Designing an antibody against a YbjN domain-containing protein

The target, a YbjN domain-containing protein from Robiginitomaculum sp.: MTAPRLFFALATNALLCLSAISASAEPGRTSRYTQQLYSSLTMQDAGETLDLLGLPYHAEAVNSGGVVANTRLVVADGLVWFMYGYNCQGRIESCPELQLRAVITPEQTTQEPSWDLDYWNRQNRFVRAYQSGSGKAVILEMDIYLAGGVALTNITDQILLWRQSLREFALYLKIP

The starting antibody Fv, with its heavy and light variable domains: VH: DVQLQESGPGLVKPSQSLSLTCTVTGYSITRGALYNWIRQFPGNKLEWMGYINSFDMTSYNPSLKSRISITRDTSKNQFFLQLNSVTTEDTATYYCAILDSTPYYWGQGTLVTVSA VL: DIVLTQSPTIMSVSPGEKVTLTCSASSSVRSKVMYWYQQKPGSSPKVWIYSASKLESGVPARFSGSGSGTSYSLTISSMEAEDAASYFCLQASSSPQTFGGGTKLELK

Computed backbone of the complex, before any changes:
Amino acid sequence: MTAPRLFFALATNALLCLSAISASAEPGRTSRYTQQLYSSLTMQDAGETLDLLGLPYHAEAVNSGGVVANTRLVVADGLVWFMYGYNCQGRIESCPELQLRAVITPEQTTQEPSWDLDYWNRQNRFVRAYQSGSGKAVILEMDIYLAGGVALTNITDQILLWRQSLREFALYLKIP
Amino acid sequence: DVQLQESGPGLVKPSQSLSLTCTVTGYSITRGALYNWIRQFPGNKLEWMGYINSFDMTSYNPSLKSRISITRDTSKNQFFLQLNSVTTEDTATYYCAILDSTPYYWGQGTLVTVSA
Amino acid sequence: DIVLTQSPTIMSVSPGEKVTLTCSASSSVRSKVMYWYQQKPGSSPKVWIYSASKLESGVPARFSGSGSGTSYSLTISSMEAEDAASYFCLQASSSPQTFGGGTKLELK
């Protein structure tokens, strides 16, 4: 965890949404959201989404290149991973962007570290894998974008998707 | 099954460094967990000192931050405590402990006395 | 730092009596990372209750844990001689992790 990502990946890509808006949307099929929508969360509130999933976590301040990040550290399934907040604003530091990140080292695998991360990335959605700047570790990341407003169930579902992706990645890397 | 054993000098002089080893059997310290040092003072007060994780990230009690270093050697399945500039107030029983998604595993403890 | 207060320091209880040990936090603690430890003289602490209410394997069913926020308790429904020990709470909700001062539970 010594090589922080210093640039924010702005998803300026578009609209790769392949949902075809048909010439006639289904009239009368209005979704009315009675749930609270969240366009940002403090790290305390983001941590409470982990509570909804029954995941123990610890509040940790992580120093990456002189920048101290307020994280939530999760120990689960023989792995350690973090939740970070990005672009946090205001006195309460409310974050419209969250990132889930795991750091995996060669010592955790029973095989020689010969990781074909390009293959993994071609075969898997939602997450990205890459080598650390030192080349001695592999990073798996998933971003959760809140701007525009999302329901808590969307946030917790994305965390569950992350957990599944991380388990599959661990199997791919032959972590015992 | 899982065993943690602390080892190191039982007597250290003031201003010197305290160094302890935690030897782990039945559990690999490469696993994603927190590898902790905890001490218990005379009078039974417990203090969490810090941890190292599976990729060498450390977290230390601020009360010890300038004096403490936790490291590990995965080839020996050991992790280590170094506490610099000790005083008689550092006299305690020192425990190593592993926190993973299951409950803590604790070592048996080793008494370290700091005296002239 | 979150201060965990356990009082009294010593509690004497007759066999068969119900025991309630308390742990009070200076600010809110997440129950998922609230722990209770049992320690007998000459031995290391052993986790007894985790996530505030879940019993570690091998802990007798007469033990239970409860609480949330700033108030937590460990209960023994009927005191047994083997339950005489020191009991410590621990929070890992906020760094640094902190222990309560402990309650020594004695058989009267």

Numbering is sequential along each chain, and residues not marked heavy or light belong to the target. The site includes a largely hydrophobic strand surface (Leu73, Val75, Val80, Phe82, Val103), the stretch from Gly54 to Val62, the loop at Gly78, and helical Asp51, Glu107 and Gln108. All structures, and all judgments of whether binding rises, falls or holds, are computed rather than measured.

What happens when light lysine 32 goes to leucine and light valine 33 to isoleucine? Predicted binding is stronger, and this becomes the working design. In CDR-L1, light Lys32 only grazed Asp51, Gly54 and Pro56, whereas leucine rests against Gly54. Light Ile33 keeps valine's contact with Pro56. Nonpolar side chains plausibly suit this glycine and proline surface, though either mutation could be responsible.

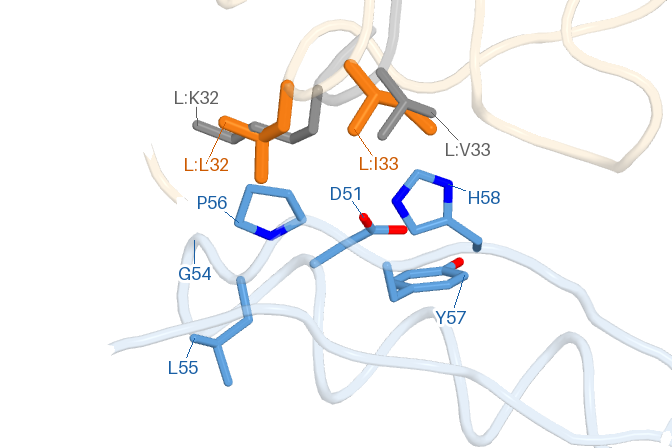
Light lysine 32 to leucine and valine 33 to isoleucine near Gly54 and Pro56, with old side chains gray, new ones orange and target residues blue. Here and below, any dashes link polar atoms that lie close in one sampled model; the text goes by what most predictions agree on, which may be fewer bonds.

How does the design fare with heavy asparagine 53 to phenylalanine and heavy serine 54 to asparagine? It is expected to be a stronger binder, and both CDR-H2 mutations are kept. Heavy Asn53 hardly reached Val80, but the phenylalanine lies against Leu73, Val80 and Phe82. Heavy Asn54 forms a hydrogen bond to Gln108, which serine only brushed. Covering the hydrophobic patch and pairing two amides could both help, and this round cannot separate them.

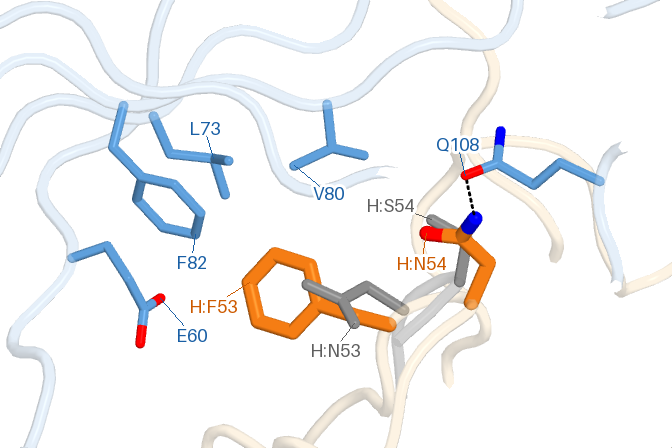
Heavy asparagine 53 to phenylalanine and serine 54 to asparagine, with Leu73, Val80, Phe82 and Gln108.

What about heavy glycine 32 to serine, in CDR-H1? Predicted binding is far weaker, so glycine stays. Its backbone made a hydrogen bond to that of Gly78, and the serine variant has no reliably modelled placement on the target. This close approach may need glycine's small size or its unusual backbone freedom.

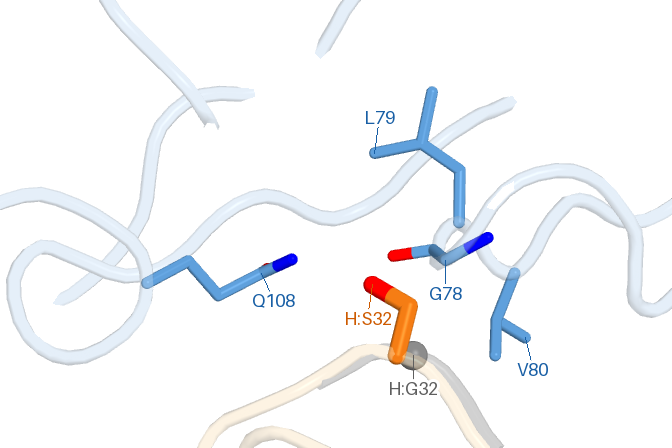
Heavy glycine 32 to serine, overlaid on the earlier design's pose, near Gly78, Leu79 and Val80.

What follows from heavy leucine 34 to phenylalanine with light tyrosine 35 to leucine? The predicted effect is strongly negative, and the pair is dropped. Heavy Leu34, in CDR-H1, sat against Leu73 and Val75, while light Tyr35, in CDR-L1, had no lasting target contact. The variant's position on the target is uncertain. The new ring may crowd the interface, or losing tyrosine may disturb the antibody itself.

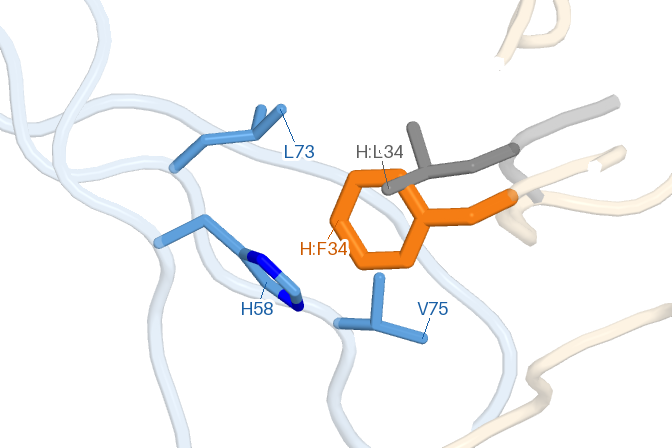
Heavy leucine 34 to phenylalanine, with His58, Leu73 and Val75.

How do heavy arginine 31 to proline and heavy leucine 99 to methionine perform? They are predicted to weaken binding greatly, and neither is kept. Heavy Arg31, in CDR-H1, skimmed Asp77, Gly78 and Pro176, and heavy Leu99, in CDR-H3, skimmed His58 and Val75. No dependable complex emerges. Proline might distort the backbone beside heavy Gly32, but the methionine could also be at fault.

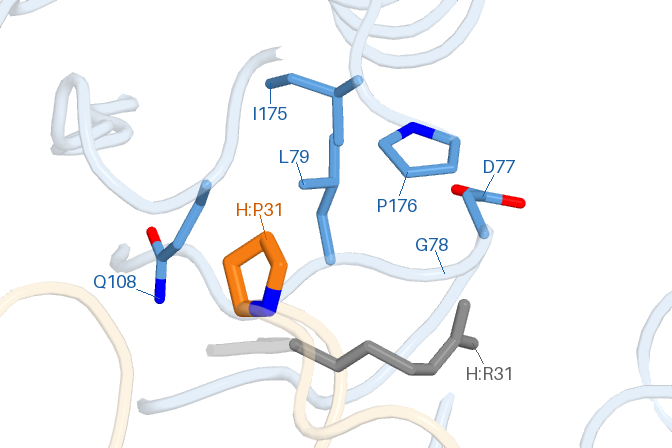
Heavy arginine 31 to proline, near Asp77, Gly78 and Pro176.

What does heavy phenylalanine 55 to tyrosine do? The variant is expected to be a much weaker binder and is set aside. The CDR-H2 phenylalanine lay against Val80, Phe82 and Val103, and tyrosine retains only Val103. Heavy Thr74 also stops packing against Glu107. The added hydroxyl is probably hard to accommodate on this hydrophobic surface.

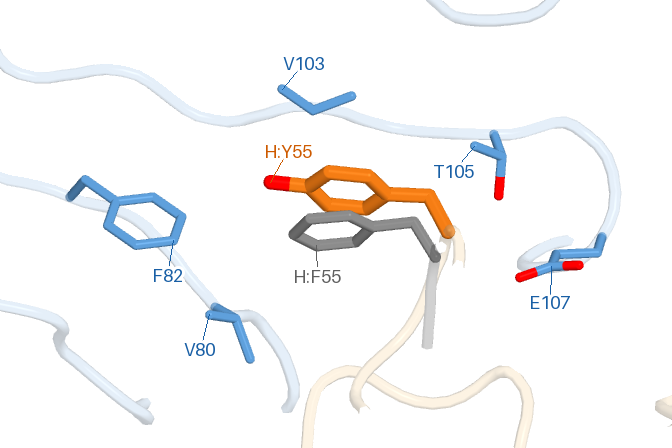
Heavy phenylalanine 55 to tyrosine, with Val80, Phe82 and Val103.

What comes of heavy alanine 33 to arginine with light alanine 92 to valine? Predicted binding is much weaker, leaving the working design unchanged. In CDR-H1, arginine makes only the same glancing contact with Val75 and Val80 as alanine. In CDR-L3, valine keeps the contact with His58 and adds a backbone hydrogen bond to Ala59. These contacts do not explain the drop, though a large charged group beside two valines is a possible cause.

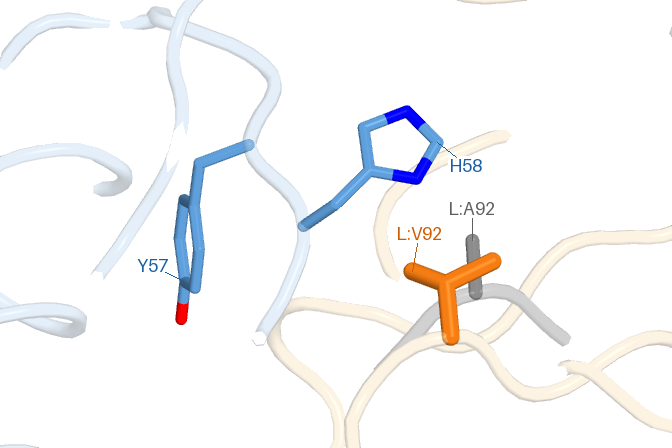
Light alanine 92 to valine, beside Tyr57 and His58.

What is the effect of heavy proline 103 to lysine, in CDR-H3? It is predicted to strengthen binding, and joins the working design. Neither residue touches the target consistently. Elsewhere, heavy Thr102 now meets Pro56, light Ala92 makes a backbone hydrogen bond to His58, and light Ile33 moves from Pro56 and Tyr57 to His58. Light Arg30 loses a salt bridge to Glu48. The benefit seems indirect, perhaps because removing proline lets the loop settle differently.

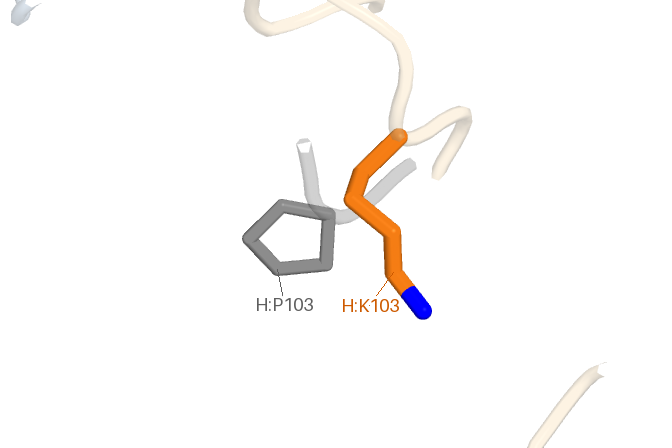
Heavy proline 103 to lysine, with no target residue near enough to show.

How about heavy serine 101 to alanine with light leucine 32 to phenylalanine? Predicted binding is about the same, and the pair is not adopted. In CDR-H3, serine brushed Pro56 and Val75, and alanine brushes only Val75. Light Phe32 covers Gly54 and Pro56, as leucine did by this stage, so the larger ring appears to add little.

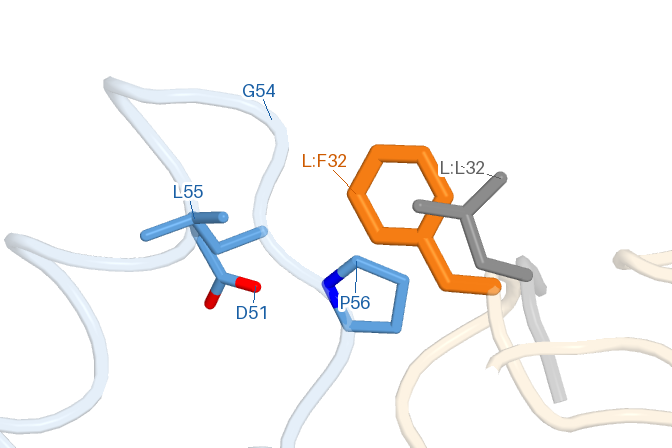
Light leucine 32 to phenylalanine, near Gly54 and Pro56.

What results from heavy arginine 31 to lysine with heavy glycine 32 to proline? The predicted effect is sharply negative, and both are discarded. Lysine loses the contact arginine had by now made with Gly78. Proline presses against Gly78, Leu79 and Val80, but the backbone hydrogen bond is gone. Alongside the serine result, this suggests a need for glycine, although the lysine may contribute.

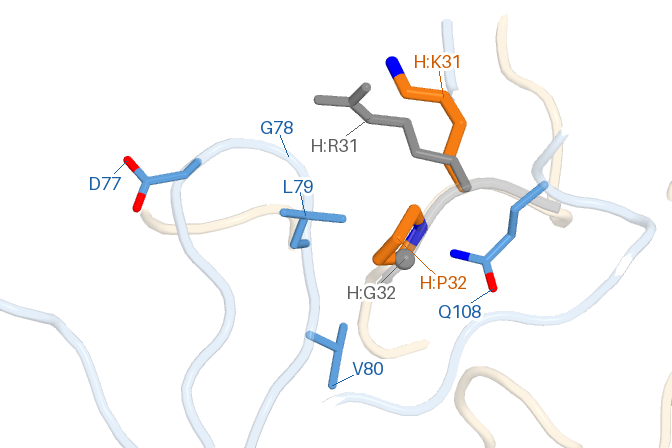
Heavy arginine 31 to lysine and glycine 32 to proline, near Gly78, Leu79 and Val80.

What happens with light serine 93 to methionine, in CDR-L3? Predicted binding is essentially unchanged, and serine stays. Both residues bond to Ala59 backbone to backbone, which probably explains why the side chain matters little.

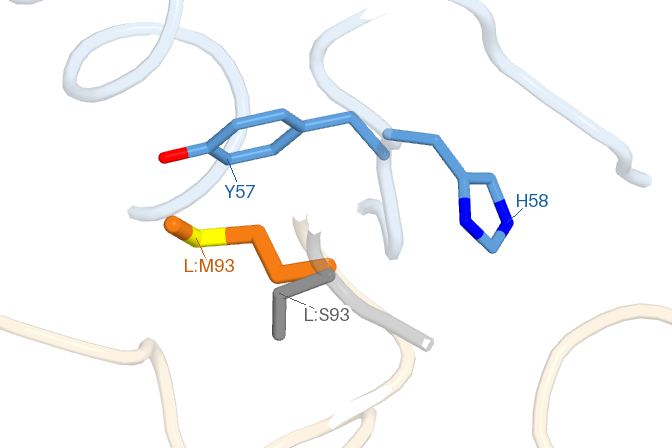
Light serine 93 to methionine, near Tyr57 and His58.

How does heavy leucine 99 to phenylalanine fare? It is predicted to weaken binding substantially and is not kept. Leucine lightly touched His58 and Val75, and phenylalanine grazes only Val75. Despite some new CDR-L1 contacts, heavy Arg31 loses Gly78, heavy Thr102 loses Pro56, and light Ile33 loses His58. Leucine's shape may help position the surrounding loops, which would also fit the earlier methionine variant.

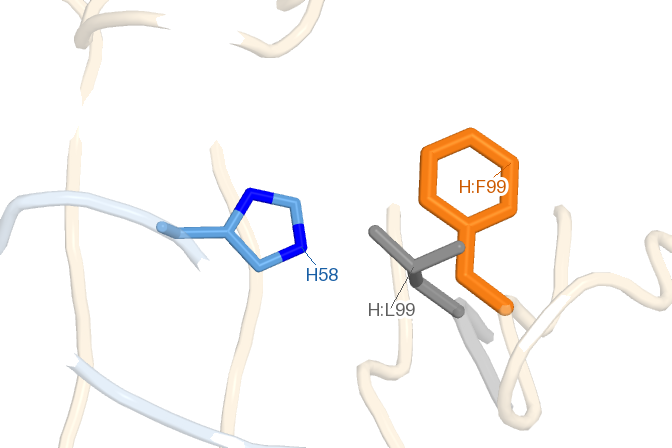
Heavy leucine 99 to phenylalanine, beside His58.

What do heavy tyrosine 51 to arginine and heavy serine 59 to lysine do? The predicted effect is roughly neutral, so the working design stands. Both original CDR-H2 residues made hydrogen bonds to Glu60. Arginine forms a salt bridge with it instead, and lysine bonds to the backbone of Ala61. Light Ser95 loses its bond to Glu60, and some packing on Leu73 and Val62 disappears, perhaps offsetting the new charge pairing.

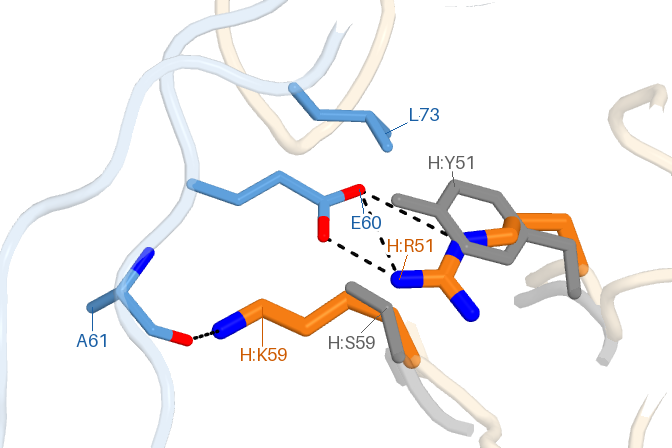
Heavy tyrosine 51 to arginine and serine 59 to lysine, with Glu60, Ala61 and Leu73.

What about heavy alanine 33 to valine with light isoleucine 33 to leucine? The variant is expected to be a far weaker binder and is dropped. Valine sits more closely against Val75 than alanine did, and leucine trades His58 for Pro56. Although contacts form elsewhere, heavy Arg31 loses Gly78, heavy Leu34 loses Leu73, and heavy Phe55 loses Val80. Extra bulk at heavy 33 may displace its neighbors, but neither valine nor arginine was tested there alone.

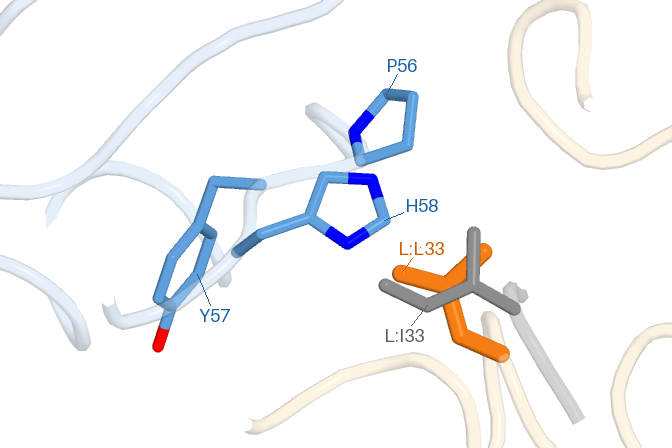
Light isoleucine 33 to leucine, with Pro56, Tyr57 and His58.

The best design overall carries light Leu32 and Ile33 with heavy Phe53, Asn54 and Lys103. Its modelled interface is confident, and its predicted binding is far stronger than at the start.

Its sequence is: VH: DVQLQESGPGLVKPSQSLSLTCTVTGYSITRGALYNWIRQFPGNKLEWMGYIFNFDMTSYNPSLKSRISITRDTSKNQFFLQLNSVTTEDTATYYCAILDSTKYYWGQGTLVTVSA VL: DIVLTQSPTIMSVSPGEKVTLTCSASSSVRSLIMYWYQQKPGSSPKVWIYSASKLESGVPARFSGSGSGTSYSLTISSMEAEDAASYFCLQASSSPQTFGGGTKLELK

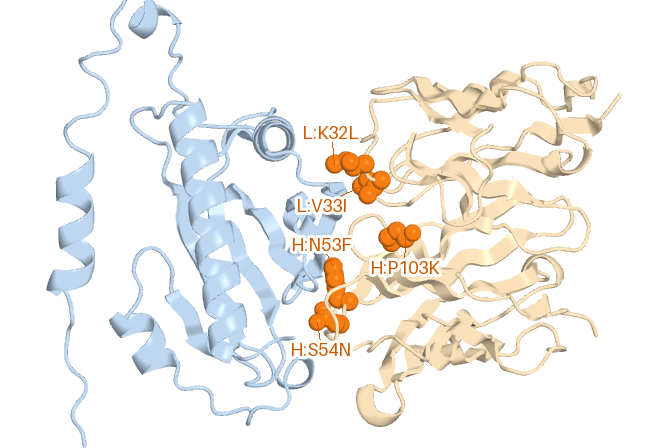
The final complex, with the target pale blue, the antibody pale orange and side chains that differ from the start as orange spheres.

For this target, the predictions favor hydrophobic side chains over the strands: phenylalanines at heavy 53 and 55 across Leu73, Val80, Phe82 and Val103, and leucine at heavy 34 against His58, Leu73 and Val75. They also favor glycine at heavy 32 beside Gly78, nonpolar residues at light 32 and 33 along Gly54 to His58, and lysine over proline at heavy 103.

Polar partners complete the modelled interface. Heavy Asn54 meets Gln108, heavy Thr30, Arg72 and Thr74 hold Glu107, heavy Tyr51 and Ser59 bond to Glu60, and light Arg30 pairs with Asp51. CDR-L3 contributes backbone bonds to His58 and Ala59, and added positive charge near Glu60 brings no predicted gain.

The clearest things to avoid, by prediction, are a hydroxyl on the ring at heavy 55, replacing heavy Gly32, and an aromatic ring at heavy 99. Larger residues at heavy 33 and 34, and changes to heavy Arg31, also look unfavorable, though that evidence comes only from paired mutations.